The target is a DUF2158 domain-containing protein from Bradyrhizobium, possibly a single domain of it, and the starting design is a nanobody. Both are numbered sequentially along the chains shown, without an antibody numbering scheme.

Target: MDLKAGDVVMLKSGGQPLTVAEVKDNEVLCLWMGMEGELFRQTLPLAVLVQVEEDDEDDEDEDDDEE

Starting design: QVQLQESGGGLVQAGGSLRLSCAASGTPDGGGLDGWYRQAPGKQREWVAGIQANGETGYADFVKGRFTISRDNAKNTVFLQMNSLKPEDTAVYYCNRFEYGVNEDDQPWGKGTQVTVSS

Structure prediction before any mutation:
Amino acid sequence: MDLKAGDVVMLKSGGQPLTVAEVKDNEVLCLWMGMEGELFRQTLPLAVLVQVEEDDEDDEDEDDDEE
Amino acid sequence: QVQLQESGGGLVQAGGSLRLSCAASGTPDGGGLDGWYRQAPGKQREWVAGIQANGETGYADFVKGRFTISRDNAKNTVFLQMNSLKPEDTAVYYCNRFEYGVNEDDQPWGKGTQVTVSS
């Protein structure tokens, strides 16, 4: 899974979408907005995340990146 | 607000095993991810393993196959079973919880539990 700043991810278990701010090694700095407009940030391990369907501006083709 | 306390560390020879516990107290709020982290002296804290609310697990590349994370929801406790320990695993181990309504800057780390692996 290739992530870059601006991509959208979520936990594999579901939940709200998170925006990628930075990817470093196997950790991803994620951002999301709270219900009151607060900005939250959390560094999450790559292994618990999946990319949401906006894989590089081609949202009709939801390719899995596994080979 | 949930408070987490680590236990189960100790001194063990290389190849040995330990089981760490992370007991939660306070009001659980159905957080998204419980995790184990570690920090060796002079190094940055690094993620080791995580278990999600639905039970899915994940591990750092250096630990896959040797450590197993699990959770007992009735006891509000997360475990890390560590097998085949190496001297490089020597560190203070911390647990922490990701929750959507909590910023990482507002999540105090506990004292941790020391794991020392001698060769």

The nanobody lays CDR3 across the target's strands. Its F98 sits among target L11, W32, Q42 and L44, Y100 lies against target Q16 and W32, and N103 meets target F40. Binder E104 hydrogen-bonds to target R41 and T43, and Q107 to target Q42. In CDR2, Q52 and N54 face the target's K12–S13 loop, while L33 of CDR1 rests on target V48 and framework W47 on target P45 and A47.

All structures and binding changes here are computed predictions, not measurements. Each candidate is built from, and compared with, the best design so far, called the reference.

Problem: What does G32K+G101V+N103I do to the starting design?

Solution: Predicted affinity falls. The two glycines only graze target S13 and F40, and N103 rests on that same phenylalanine. The candidate cannot be placed reliably on the target, so its contacts offer no explanation.

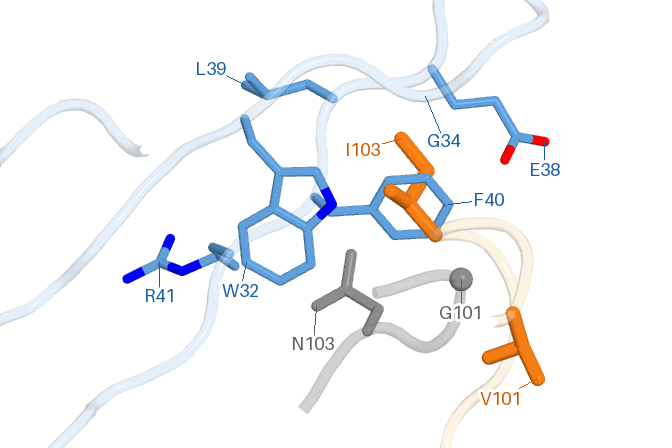
N103I and G101V, overlaid on the reference pose near target W32 and F40, with old side chains gray, new ones orange and target residues blue. Throughout, dashed lines are the polar contacts of just the one model drawn; the discussion ignores those that don't recur across predictions.

Problem: How does Y100Q+V102R+E104R, all in CDR3, fare?

Solution: It is predicted to be harmful. It removes the ring lying against target Q16 and W32, and adds two arginines near target R41. Lost packing and charge repulsion are plausible causes, but the new pose is too uncertain to tell.

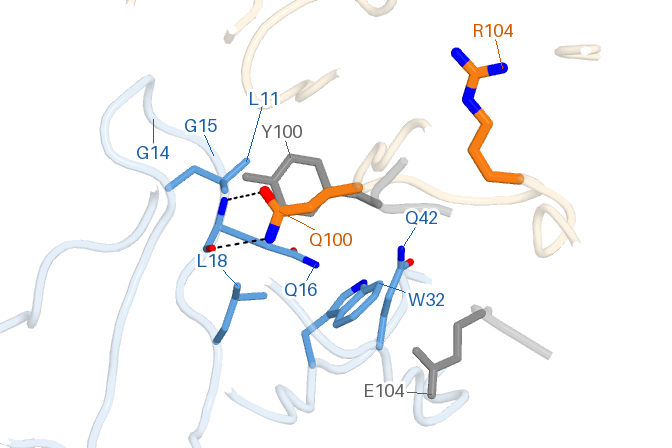
Y100Q and E104R, with target Q16, W32 and Q42.

Problem: What follows from shortening two polar side chains with E104S+Q107N?

Solution: Computed binding goes down. In the reference, E104 hydrogen-bonds to target T43 and Q107 to target Q42. Shorter side chains may not reach these partners, though there is no dependable pose to confirm it.

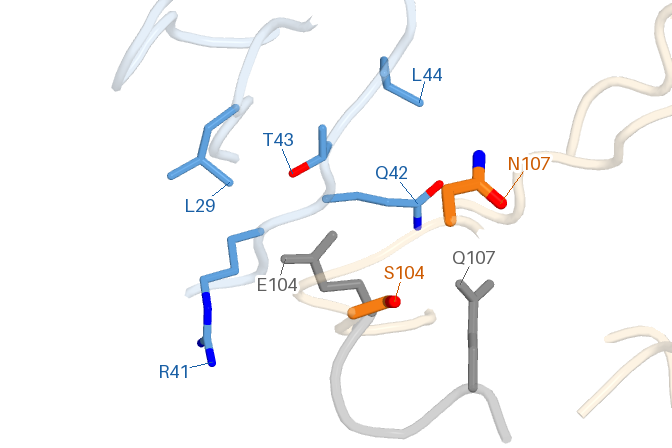
E104S and Q107N, with target R41, Q42 and T43.

Problem: Does adding aromatic rings through L33Y+N103W help or hurt?

Solution: This candidate is expected to be a weaker binder. L33 sits against target V48 and N103 against target F40. Either larger residue might fit poorly, but the modelled complex is unreliable, leaving the cause open.

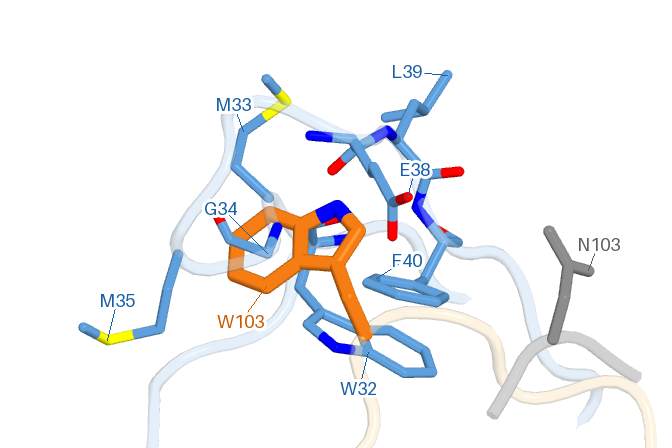
N103W, overlaid on the reference pose beside target E38, L39 and F40.

Problem: What is the effect of Q52L+A53D in CDR2?

Solution: Predicted affinity rises, and this candidate becomes the reference. Q52 hydrogen-bonds to target K12 and S13. Leucine gives up those bonds, stays against both residues and also reaches target L11. Binder position 53 loses its faint contact with target S13. Nonpolar contact with L11 may be worth more than exposed hydrogen bonds, which compete with water, although neither substitution is tested alone.

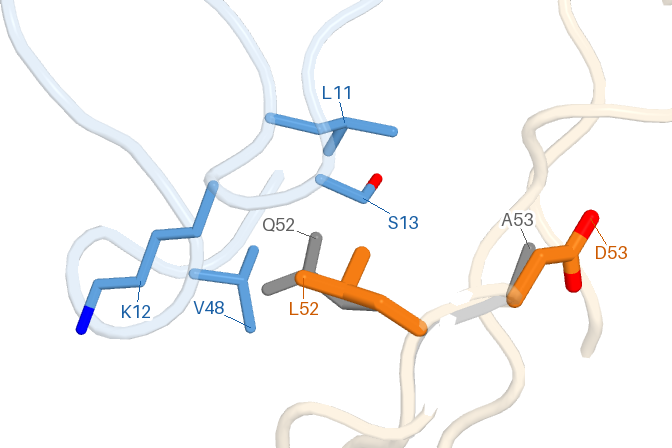
Q52L and A53D, with target L11, K12 and S13.

Problem: How does G58A+G101W+N103Y compare with the reference?

Solution: Computed binding goes up, and all three substitutions are carried forward. Where G101 only skims target F40, tryptophan spreads over target Q16, W32, G34 and F40. Y103 lies against target E38 and F40, and A58 gains a contact with target A47. Binder Y100 adds a hydrogen bond to the backbone of target G14, and E104 now leans on target R41.

In exchange, CDR3 loses backbone-mediated hydrogen bonds to target R41 and Q42, and L33 leaves target P45. Covering the target's aromatic W32–F40 surface with broad rings probably outweighs those losses.

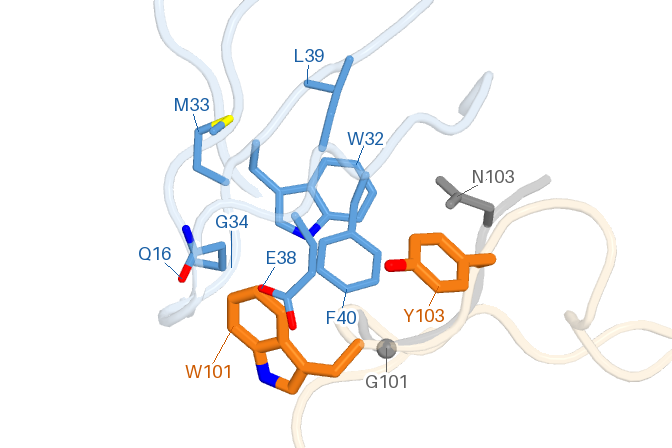
N103Y and G101W, with target Q16, W32, E38 and F40.

Problem: What happens with L52D+Y100P?

Solution: Predicted affinity falls sharply. In the reference, Y100 contacts target Q16, L18 and W32, and hydrogen-bonds to target G14, Q16 and, through its own backbone, W32. Proline has no aromatic ring, hydroxyl or backbone NH, while aspartate at 52 would put a charge beside target L11. Either could be costly, but no trustworthy pose emerges.

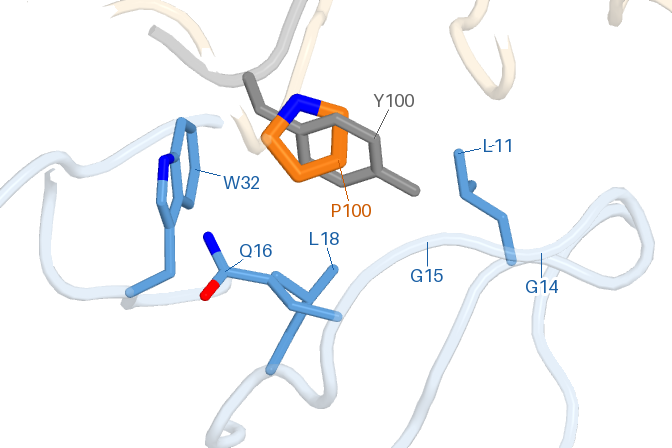
Y100P, with target G14, Q16, L18 and W32.

Problem: Which way does P28T+A58H+W101G move the prediction?

Solution: Computed binding drops. H58 keeps the contact with target A47 and adds target K12 and V48, and binder position 28 has no lasting contact before or after. G101, however, retains only a trace of contact with target F40, and Y100 loses its hold on target G14 and L18. Removing the tryptophan seems to cost more than the histidine can repay.

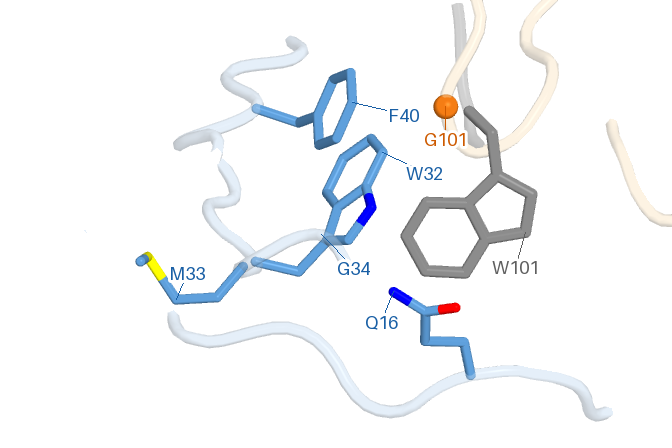
W101G, with target Q16, W32, G34 and F40.

Problem: What comes of placing two glycines in CDR2 with N54G+E56G?

Solution: The pair is predicted to be very harmful. N54 rests on target S13 and E56 on target K12. Glycines remove both side chains and may loosen the loop, an inference that the uncertain pose cannot confirm.

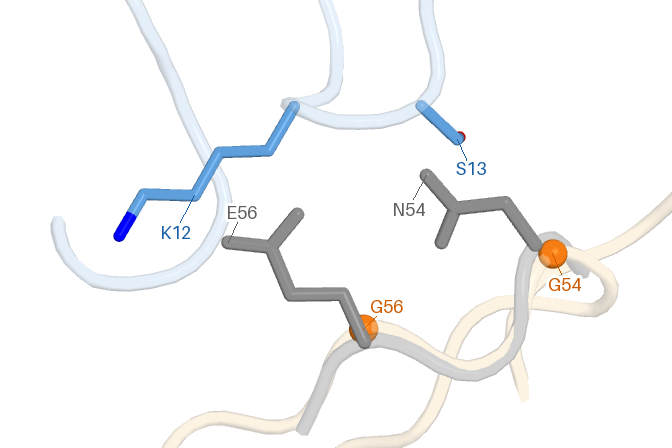
N54G and E56G, overlaid on the reference pose beside target K12 and S13.

Problem: How does the target respond to W101L+E104D?

Solution: Predicted affinity declines. Leucine merely brushes target F40, leaving most of the tryptophan's patch uncovered. In the reference, E104 forms a salt bridge with target R41; aspartate, one carbon shorter, loses it and hardly reaches target R41 or Q42. Both substitutions keep the general chemistry, which suggests that size and reach matter too.

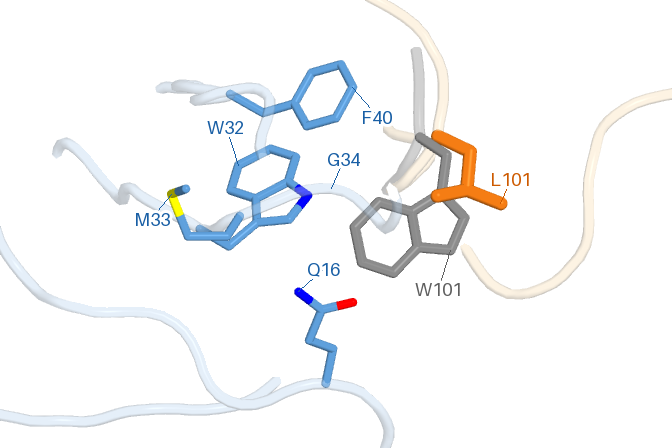
W101L, with target Q16, W32, G34 and F40.

Problem: What is the result of N54S+E56T+F98Y?

Solution: A much weaker binder is expected. The CDR2 substitutions shorten the residues facing target S13 and K12, and F98Y adds a hydroxyl to a ring enclosed by target L11, W32, Q42 and L44. That largely nonpolar site may not accept it, but without a reliable pose the blame cannot be assigned.

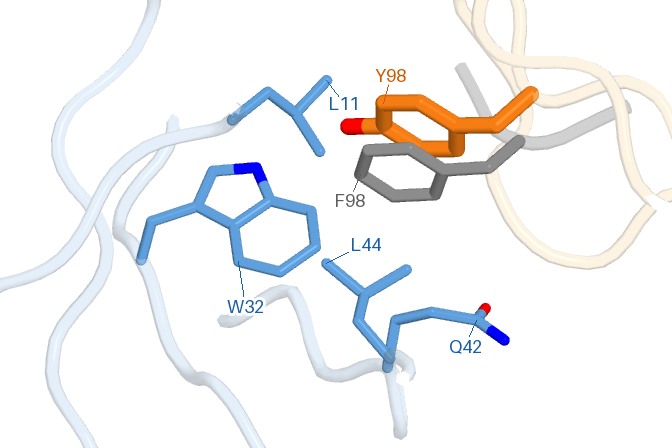
F98Y, overlaid on the reference pose among target L11, W32, Q42 and L44.

Problem: What does G32L+E56I do?

Solution: It is predicted to be helpful, and the candidate becomes the reference. L32 settles against target L11, which the glycine only grazes, and binder Y100 now reaches L11 too. I56 keeps the contact with target K12, presumably along the lysine's hydrocarbon stretch, so a negative charge appears unnecessary there. Fuller burial of L11 is a likely source of the gain, though the two effects are not separated.

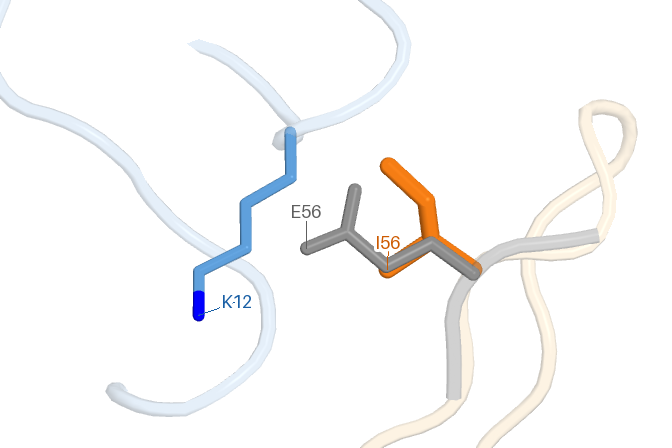
E56I, with target K12.

Problem: Does W101F+E104S raise or lower predicted affinity?

Solution: Predicted affinity falls. Phenylalanine meets the same target residues as tryptophan, but serine loses the salt bridge to target R41. Binder L32 and Y100 also slip off target L11. These losses may explain the result, and the smaller ring may contribute as well.

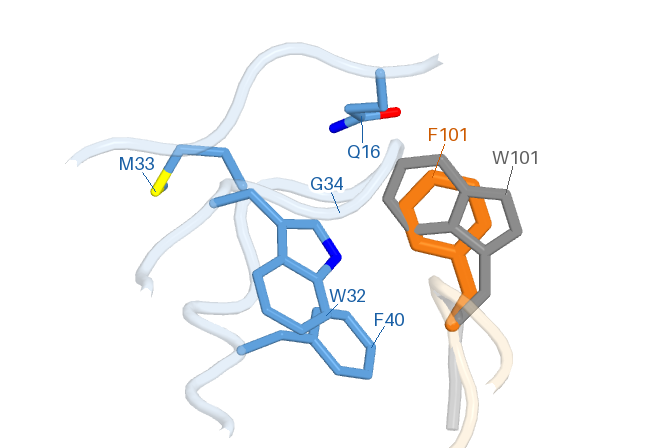
W101F, with target Q16, W32, G34 and F40.

Problem: How does F98L+Y103Q perform?

Solution: Computed binding goes down steeply. L98 touches target L11, Q42 and L44 but gives up target W32. Q103 stays on target F40 and hydrogen-bonds to the backbone of target L39, but leaves target E38. Despite some new contacts elsewhere, binder L32 and Y100 lose target L11. The two aromatic rings appear to supply a fit that these replacements cannot.

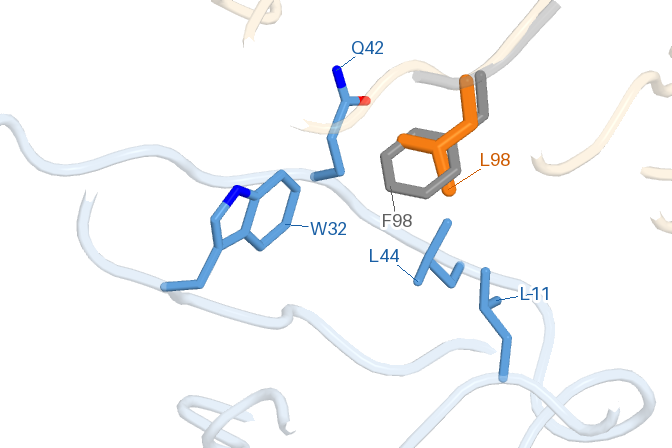
F98L, with target L11, W32, Q42 and L44.

Problem: What changes with V102A+Y103I?

Solution: The candidate is expected to bind far more weakly. V102 has only a glancing contact with target F40 to lose. I103 leaves target E38 and scarcely meets F40, while neighbouring E104 loses its salt bridge to target R41 and Y100 parts from target L11. The tyrosine at 103 may both cover the surface and help position the loop.

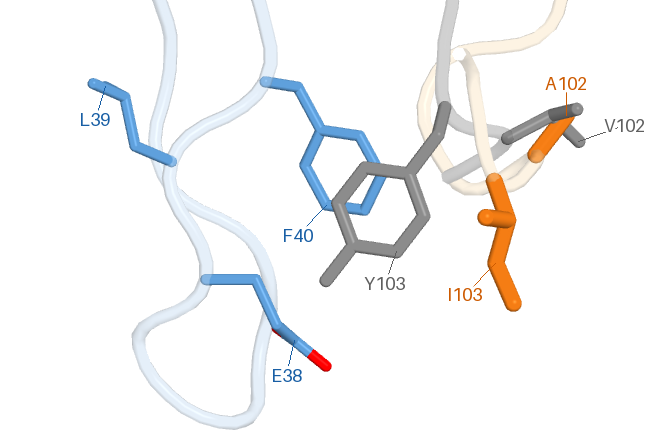
Y103I and V102A, with target E38, L39 and F40.

Problem: Where does F98S+Y103E stand against the reference?

Solution: It is predicted to be strongly harmful. Serine loses target W32 and only skims target Q42 and L44, probably leaving a gap. E103 keeps target F40 but not target E38, whose like charge may repel it. Binder Y100 also loses its hydrogen bonds to target G14 and Q16, and scattered gains elsewhere do not compensate.

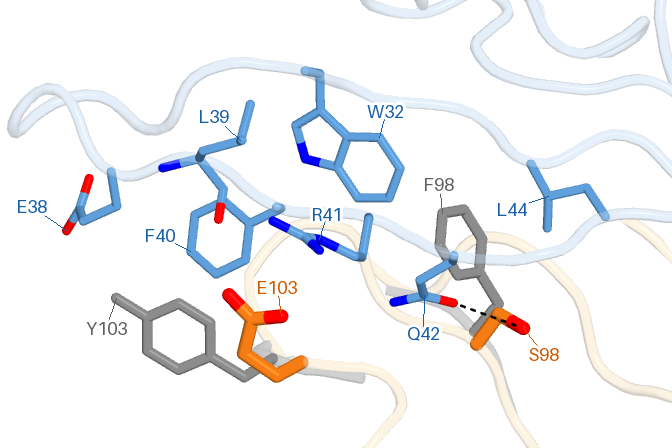
F98S and Y103E, with target W32, E38, F40, Q42 and L44.

Problem: What is the outcome of F98V+E104R?

Solution: Predicted affinity falls a long way. Valine keeps target Q42 and L44 but falls short of target W32. R104 lies against target Q42 and, being positive, cannot form the salt bridge with target R41. Binder Y100 gains packing against target W32 but loses target L11, G14 and L18, and W101 adds target M35. The missing ring and reversed charge plausibly share the cost.

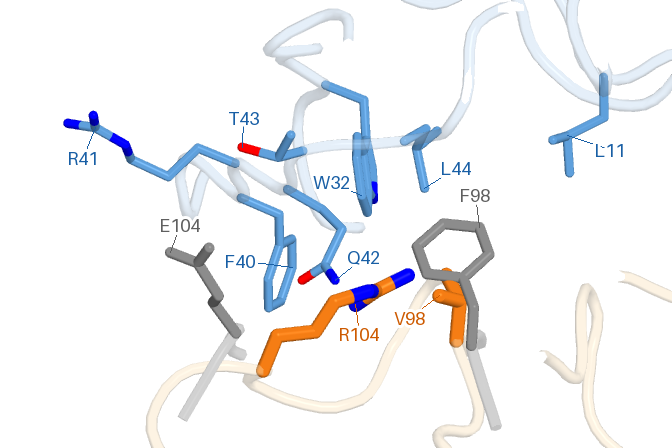
F98V and E104R, with target W32, R41, Q42 and L44.

The best design overall carries G32L+Q52L+A53D+E56I+G58A+G101W+N103Y. It is expected to be a much stronger binder than the starting design, and its interface is predicted with moderate confidence.

Final design: QVQLQESGGGLVQAGGSLRLSCAASGTPDGGLLDGWYRQAPGKQREWVAGILDNGITAYADFVKGRFTISRDNAKNTVFLQMNSLKPEDTAVYYCNRFEYWVYEDDQPWGKGTQVTVSS

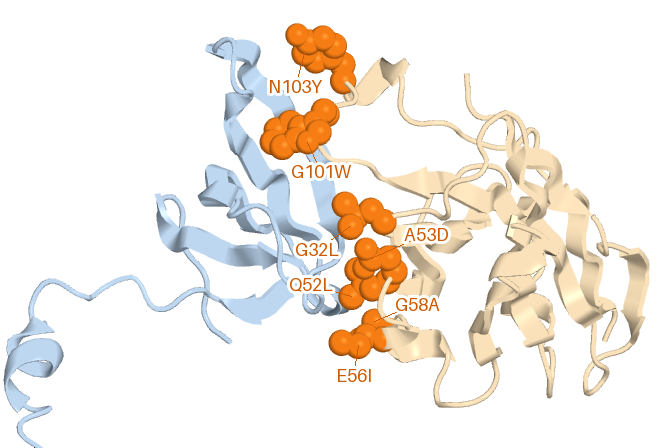
The whole final complex, with the target pale blue, the binder pale orange and side chains that differ from the start as orange spheres.

Because substitutions always come in groups here, preferences at single positions are inferences. The predictions favor an aromatic CDR3 spread over the target's strands: phenylalanine at 98 against target W32 and L44, tyrosine at 100 bonding to the target's G14–Q16 backbone, tryptophan at 101 across target W32 and F40, and tyrosine at 103 on target E38 and F40. Beside them, glutamate at 104 has the charge and length to pair with target R41.

Around this core, the predictions favor leucines at binder positions 32 and 52 against target L11, with N54 on target S13, isoleucine at 56 along target K12 and alanine at 58 by target A47. Binder L33 and W47 stay against the target's P45–V48 stretch. They disfavor candidates that replace those CDR3 rings, add a hydroxyl at 98, shorten or reverse the charge of E104, or strip the CDR2 contacts down to glycine.